# Side-chain changes in a nanobody against a molybdopterin synthase sulfur carrier subunit

How does a binder grip a surface that mixes oily side chains, acidic groups and a glycine-rich tail? Nonpolar groups need close-fitting cover, polar groups need partners to replace the water they lose, and glycine offers only backbone. This is the problem posed by the target, the molybdopterin synthase sulfur carrier subunit from Marinococcus.

Target sequence: MINVLCFAHMKDIFGGERLAINSGGIATVKDVLEHLKSAYDADVSGIMTAVNEEFAEESTPVSQGDTVALIPPVSGG

The binder is a 115-residue nanobody, with binding loops called CDR1, CDR2 and CDR3.

Starting sequence: QLQLVESGGGLVQAGGSMRLSCAASRNIDDYLVGWHRQAPGKQRELVAKIFIRFKYLADSVKGRFTISRDNTKNTVYLQMNSLKVEDTAVYYCAAEDADTGADYWGQGTQVTVSS

Co-folded model of the target and the binder:
């Protein structure tokens, strides 16, 4: 399982602060975002992510037991 | 609305340490807060950012700088260790509202590292 944490209005899109997704077929942050896009029919473009406690890129590896944070798309940073 | 005031800058010897503070006029818990710097004749660059507990540091400062926050004081800190002459710049604090995208900048604080 991969844990997903939602912040700010991401909670409204994904129905809560926390969810878990099956780690099968998921290797990167991009795979997590594509799963969420499909499962929730949601626009995930521009969403910032973190793996565990560090900001991440779409290519960042994700393993079973990792936590992926979804942070609203912002222009700064 | 939201005011950001940087402090802690000044003159420091190479190899030294300095801590910058970015004090906000109100709660910034849900803001993406970043430190940017601009050296003379160069483009402004992101140095570090923090959102809640999630942190980023630019490769040029990893291992030397850390970013932290004290929510009881509405303040974000940049701890700068092992300073180099190339760290000389005006350092700006910026805060962006994660929900609205509203963007706020401080006036900047000068950091000068002498050899």
């Amino acid at each position: 399982m991969i844990n997903v944490l939602c912040f700010a209005h991401m909670k409204d899109i994904f129905g809560g602060e926390r969810l878990a997704i099956n780690s099968g077929g998921i290797a990167t942050v991009k795979d997590v975002l594509e799963h969420l896009k499909s499962a929730y029919d949601a626009d995930v473009s521009g969403i910032m992510t973190a793996v565990n406690e560090e900001f991440a890129e779409e290519s960042t590896p994700v393993s079973q037991g990792d936590t992926v944070a979804l942070i609203p798309p912002v222009s700064g940073g | 609305q939201l005011q950001l005031v940087e402090s802690g800058g000044g003159l420091v010897q190479a190899g030294g340490s300095m801590r910058l503070s970015c004090a906000a006029s109100r709660n910034i818990d849900d803001y993406l807060v970043g430190w940017h710097r601009q050296a003379p004749g160069k483009q402004r660059e992101l140095v570090a950012k923090i959102f809640i507990r999630f942190k980023y540091l630019a490769d040029s400062v990893k291992g030397r700088f850390t970013i932290s926050r004290d929510n009881t004081k509405n303040t974000v800190y940049l701890q700068m260790n092992s300073l180099k002459v190339e760290d000389t710049a005006v350092y700006y604090c910026a805060a962006e509202d994660a929900d609205t995208g509203a963007d706020y900048w401080g006036q900047g604080t000068q950091v000068t590292v002498s050899s």

Residues are numbered sequentially along each chain, not by an antibody convention. All structures and binding effects here are computed estimates, and none has been checked by experiment. Each trial alters the current lead, the best design up to that point, and is compared with it. At first this is the starting design, which has no reliably modelled position on the target.

Trial 1. Q: With D99E in CDR3, is the binder predicted to hold the target more firmly? A: No, about as firmly as before. Glutamate keeps the negative charge and reaches one carbon farther, resting against target A8. The starting design offers no dependable contacts for comparison, and this one brings no evident advantage. The change is not kept.

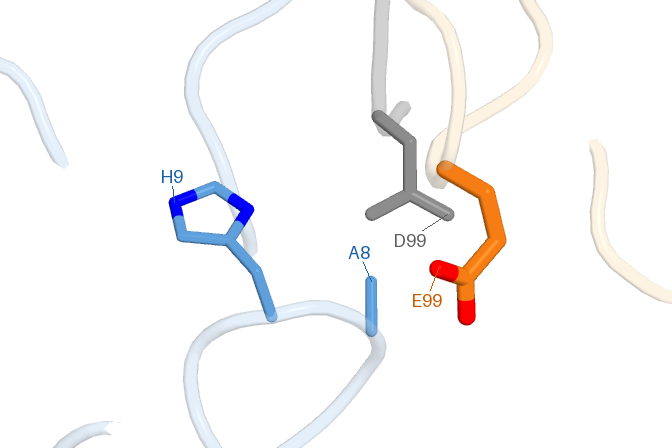
D99E near target A8 and H9, with the old side chain in gray, the new one in orange and target residues in blue. Here and below, any dashes link polar atoms that lie close in one sampled model; the discussion ignores those that don't recur across predictions.

Trial 2. Q: Does L32V+F51I, in CDR1 and CDR2 respectively, leave the predicted affinity intact? A: No, predicted affinity drops. Both positions stay nonpolar but become smaller and branch next to the backbone. Neither design can be placed reliably on the target, so contacts cannot explain the loss, and neither change can be blamed alone. L32 and F51 stay.

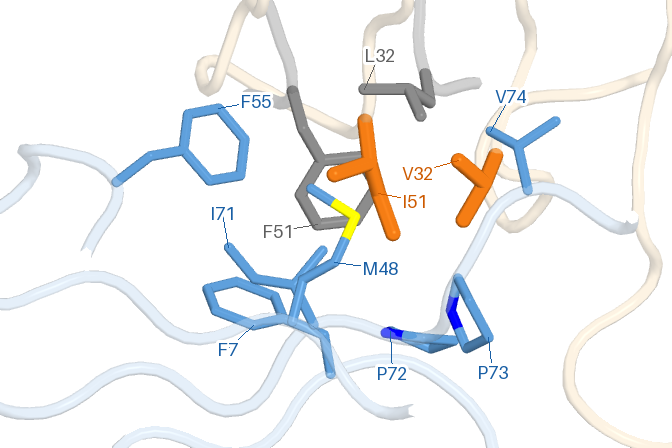
L32V+F51I with target F7, M48, F55, I71, P72, P73 and V74.

Trial 3. Q: Is it true that E96T in CDR3 leaves predicted binding unaffected? A: No, predicted binding rises sharply. The binder now takes up a well-defined position, with T96 lying against target V74 and hydrogen bonding to the backbone of G76 and G77. Threonine plausibly suits this tail because it offers a methyl group and a hydroxyl on a short, uncharged side chain. This variant becomes the current lead.

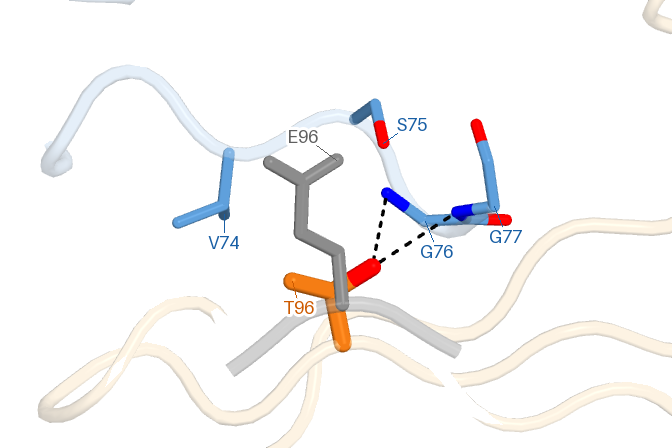
E96T beside target V74, S75, G76 and G77.

Trial 4. Q: Given L32Y in CDR1, is the binder expected to grip the target more firmly? A: No, far less firmly. In the current lead, L32 nestles against target M48, V74 and G76, whereas the tyrosine variant has no trustworthy placement. A large, rigid ring with a polar tip probably fits poorly in the space that leucine fills. L32 is retained.

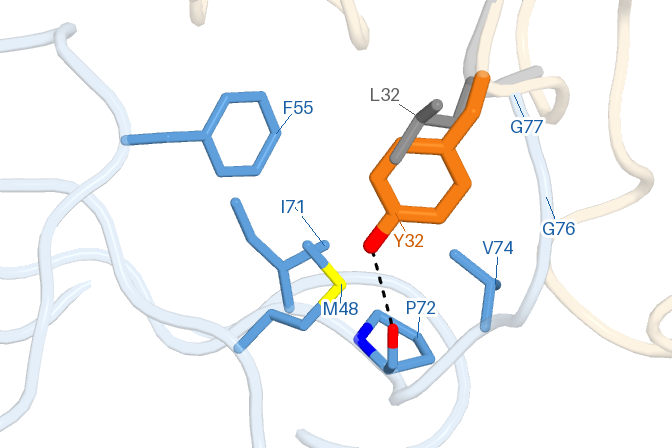
L32Y among target M48, F55, I71, P72, V74, G76 and G77.

Trial 5. Q: Does the predicted affinity remain intact after K55T+T96D, in CDR2 and CDR3? A: No, it drops. Binder position 55 keeps its backbone hydrogen bonds with target E53 and F55. D96 still meets target V74 and bonds to the G76 backbone, but exchanges the bond to G77 for one to S75, and binder W105 loses contact with G77. A looser hold on the tail's end may matter, although the two changes are not separated. Neither is kept.

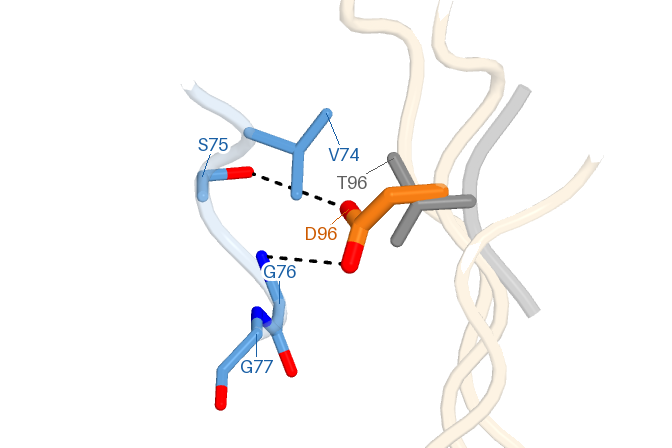
T96D beside target V74, S75, G76 and G77.

Trial 6. Q: Is it true that A98I in CDR3 has no effect on modelled binding? A: No, modelled binding rises. Alanine only grazes target A8, P72 and V74, while isoleucine settles against P72 and V74. The larger hydrocarbon side chain likely covers nonpolar surface that a methyl group can hardly reach. A98I joins E96T in the current lead.

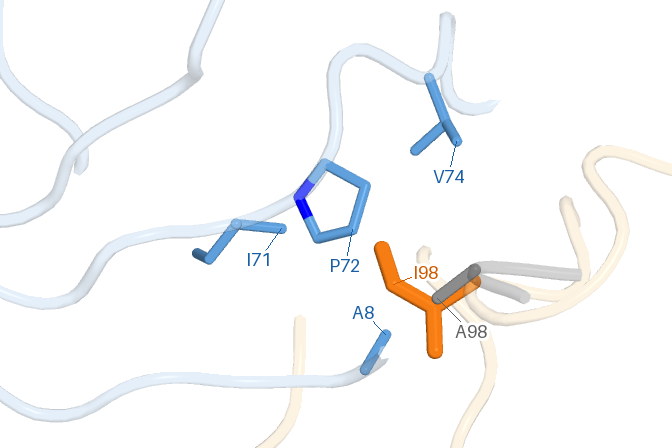
A98I with target A8, I71, P72 and V74.

Trial 7. Q: If the binder carries I98L, is it predicted to hold on more firmly? A: No, less firmly. Leucine keeps the contact with target V74 but trades P72 for I71, and binder D103 gains a hydrogen bond to the target G76 backbone. Since the two side chains are isomers, the loss suggests that the position of the branch matters here. I98 stays.

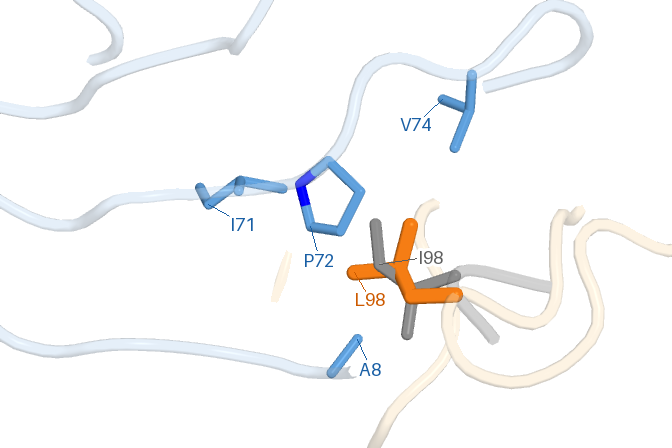
I98L with target A8, I71, P72 and V74.

Trial 8. Q: Does I52D+D103E, in CDR2 and CDR3, leave the computed affinity where it is? A: No, computed affinity increases. Binder position 52 lies against target F7 before and after, and position 103 only skims the tail, shifting from S75 and G77 to S75 and G76. These contacts do not explain the gain, and neither change can take sole credit. Both enter the current lead.

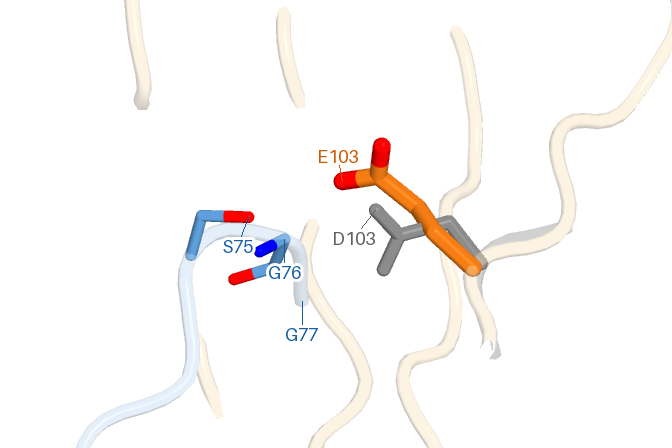
D103E near target S75, G76 and G77.

Trial 9. Q: Is it true that F51W in CDR2 leaves predicted binding unaffected? A: No, predicted binding drops steeply. Tryptophan meets the same target residues as phenylalanine, namely F7, F55 and I71. Binder F54 even gains contact with I71, and binder K62 forms a salt bridge with target E54. The contacts do not account for the loss, though the larger ring may strain a close fit. F51 remains.

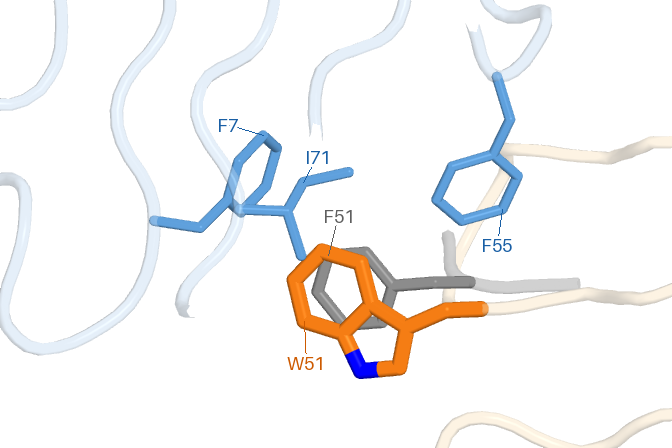
F51W against target F7, F55 and I71.

Trial 10. Q: With K49V in CDR2, is a firmer hold on the target expected? A: No, the expected hold is far weaker. Both side chains touch target F55, so no lost partner explains this. Lysine can lay a long carbon chain and a positive charge near an aromatic ring, and short, neutral valine may be a poor substitute on either count. K49 stays.

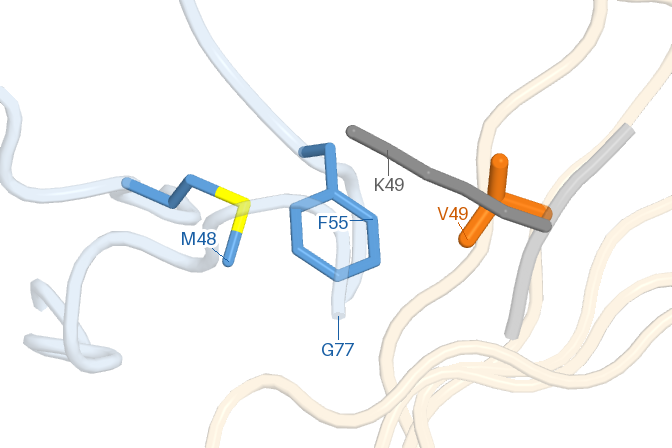
K49V with target M48, F55 and G77.

Trial 11. Q: Does D99M in CDR3 leave the predicted affinity intact? A: Yes, it is essentially intact. Aspartate only brushes target A8, whereas methionine makes fuller contact with it. As with glutamate in trial 1, reaching A8 from here brings no clear benefit, which suggests a peripheral position. The current lead keeps D99.

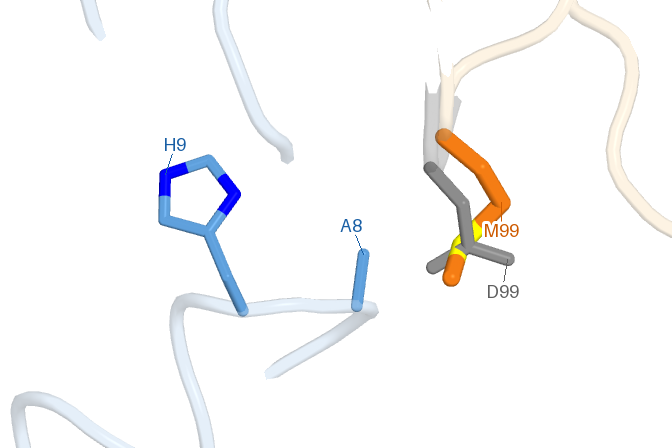
D99M near target A8 and H9.

Trial 12. Q: Is it true that R53G+F54I in CDR2 makes no difference to modelled binding? A: No, modelled binding drops. Glycine gives up most of arginine's contact with target E53. Isoleucine at binder position 54 keeps target F7, A50, E53 and F55 and adds E54, but loses N52 and A69. The missing ring, the missing arginine or a more flexible loop could each contribute. The pair is set aside.

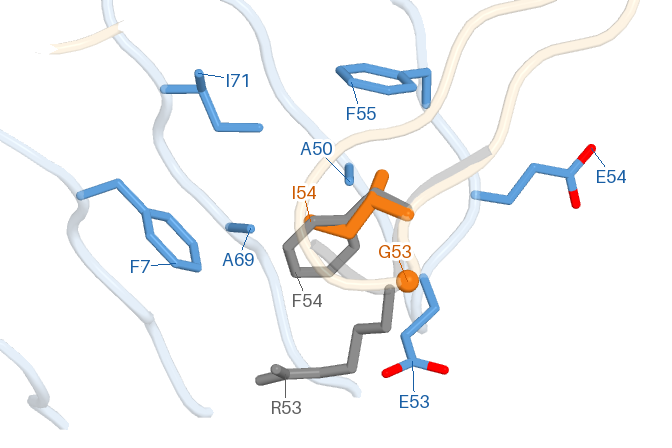
R53G+F54I with target F7, A50, E53, E54, F55, A69 and I71.

Trial 13. Q: Given K55Y in CDR2, is the binder predicted to hold the target more firmly? A: No, about as firmly as before. The backbone hydrogen bonds to target E53 and F55 persist, while tyrosine adds packing against E53 and E54 and a hydrogen bond to E54. These additions may merely offset the loss of a positive charge near acidic residues, or the backbone may do most of the work. K55 stays.

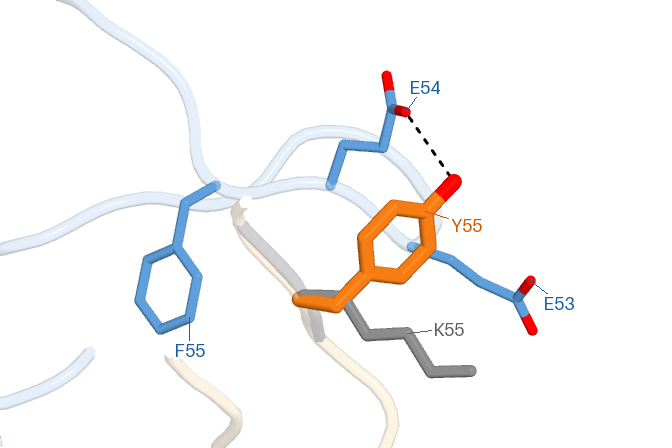
K55Y alongside target E53, E54 and F55.

Trial 14. Q: Does K49I+D99F, in CDR2 and CDR3, preserve the computed affinity? A: No, computed affinity falls a long way. I49 still touches target F55 and F99 makes fuller contact with target A8, but binder L32 loses its contact with F55. Position 49 is the likelier cause, since valine there is costly on its own and position 99 tolerates other replacements. Neither change is carried forward.

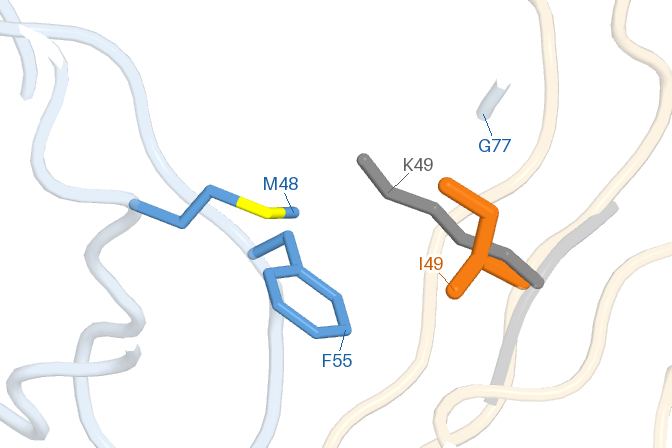
K49I with target M48, F55 and G77.

Trial 15. Q: Is it true that L32Q in CDR1 leaves predicted binding as it is? A: No, predicted binding drops greatly. In the current lead, leucine sits among target M48, F55, V74 and G77, and glutamine retains only V74. Although it is similar in size, its polar amide appears ill suited to a mostly nonpolar space between the target's strands and tail. L32 remains.

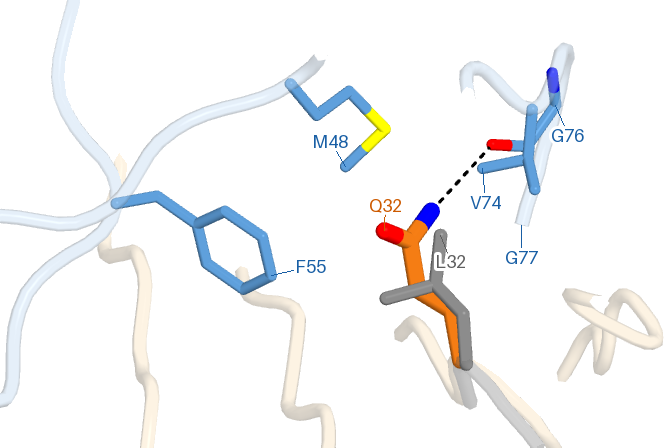
L32Q among target M48, F55, V74, G76 and G77.

Trial 16. Q: If CDR2 carries F54L, is the binder expected to hold on more firmly? A: No, less firmly. Leucine keeps target A50, E53, F55 and A69 and picks up I71, but loses F7 and N52. A new salt bridge between binder R53 and target E53 does not make up the difference. A broad, flat ring seems to cover this patch better, and F54 stays.

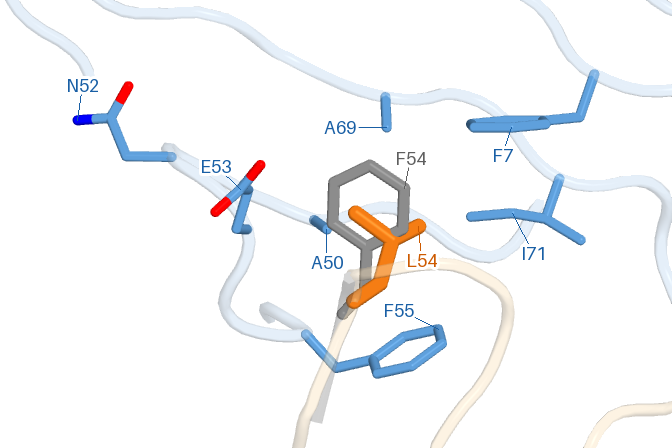
F54L with target F7, A50, N52, E53, F55, A69 and I71.

Trial 17. Q: Does T96E in CDR3 leave the predicted affinity intact? A: No, predicted affinity drops. Glutamate keeps target V74, adds packing on S75, and hydrogen bonds to S75 and to the backbone of S75 and G76. However, it loses threonine's bond to G77, as aspartate does in trial 5. Extra hydrogen bonds may not repay the cost of placing a negative charge near the target's C-terminus. T96 is retained.

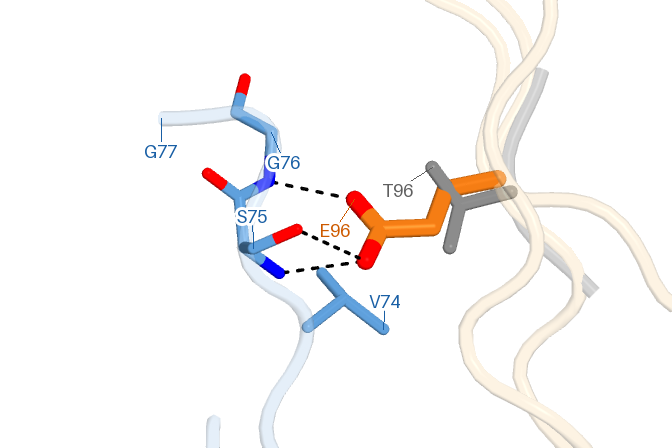
T96E beside target V74, S75, G76 and G77.

Trial 18. Q: Is it true that G34Y in CDR1 leaves modelled binding unaffected? A: Yes, essentially unaffected. Glycine scarcely reaches target G77, while tyrosine lies against S75 and G76. There is evidently room for a ring, but these small residues may offer it too little nonpolar surface to help. The current lead keeps G34.

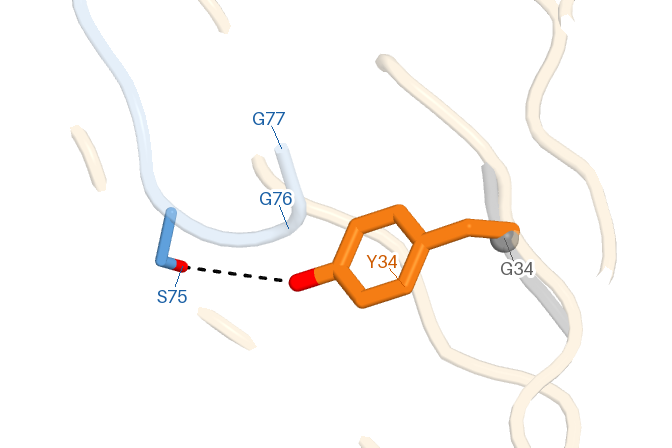
G34Y near target S75, G76 and G77.

Trial 19. Q: With L32V+F54M, in CDR1 and CDR2, is the binder predicted to grip more firmly? A: No, far less firmly. V32 only grazes target M48 and loses F55, V74 and G77. M54 keeps most of phenylalanine's partners, exchanging target N52 for I71. New salt bridges, from binder R53 to target E53 and binder K62 to target E54, do not compensate. The lost packing at position 32 is a likely contributor, though it is not isolated here. Neither change is kept.

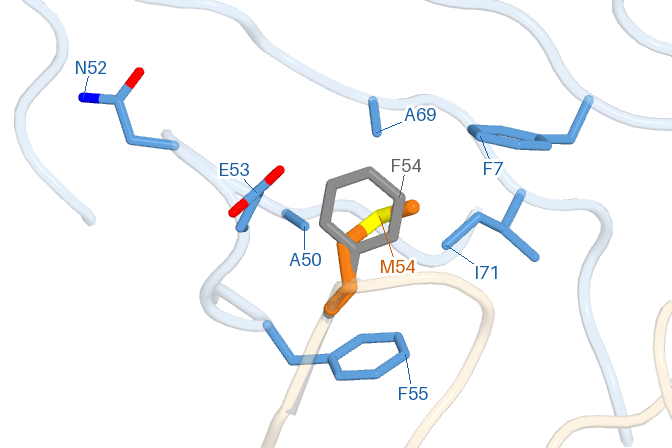
F54M with target F7, A50, N52, E53, F55, A69 and I71.

The best design overall is the one from trial 8, carrying I52D+E96T+A98I+D103E. Its interface is modelled with confidence, and it is predicted to bind far better than the starting design.

Final sequence: QLQLVESGGGLVQAGGSMRLSCAASRNIDDYLVGWHRQAPGKQRELVAKIFDRFKYLADSVKGRFTISRDNTKNTVYLQMNSLKVEDTAVYYCAATDIDTGAEYWGQGTQVTVSS

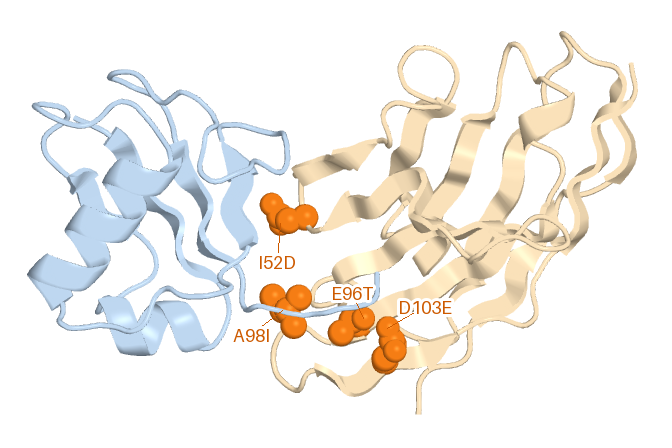
The whole final complex, with the target in pale blue, the binder in pale orange and the side chains that differ from the start as orange spheres.

What does this target want from a binder? On its strands, the predictions favor closely fitted nonpolar side chains. Binder L32 links target M48 and F55 to the tail, F51 covers F7, F55 and I71, and F54 spreads across a patch including F7, A50 and A69. Target F55 also meets binder Y56 and K49, where lysine is strongly preferred to valine. Binder position 55 pairs its backbone with target E53 and F55 and accepts either lysine or tyrosine.

At the tail, the predictions favor a small, neutral hydrogen-bonding residue at binder position 96. Threonine there touches target V74 and joins the binder's framework H36 in bonding to the G77 backbone. Isoleucine is preferred at binder position 98, although its modelled partners shift from target P72 and V74 to A8 in the final design. Binder D52 and E103 are supported only as a pair.

The predictions argue against tyrosine or glutamine at binder position 32, short branched residues at 49, tryptophan at 51, loss of the ring at 54 and an acid at 96. Added contact at 34, 55 or 99 brings no clear gain, so the fit of the central side chains appears to matter more than extra contacts around them.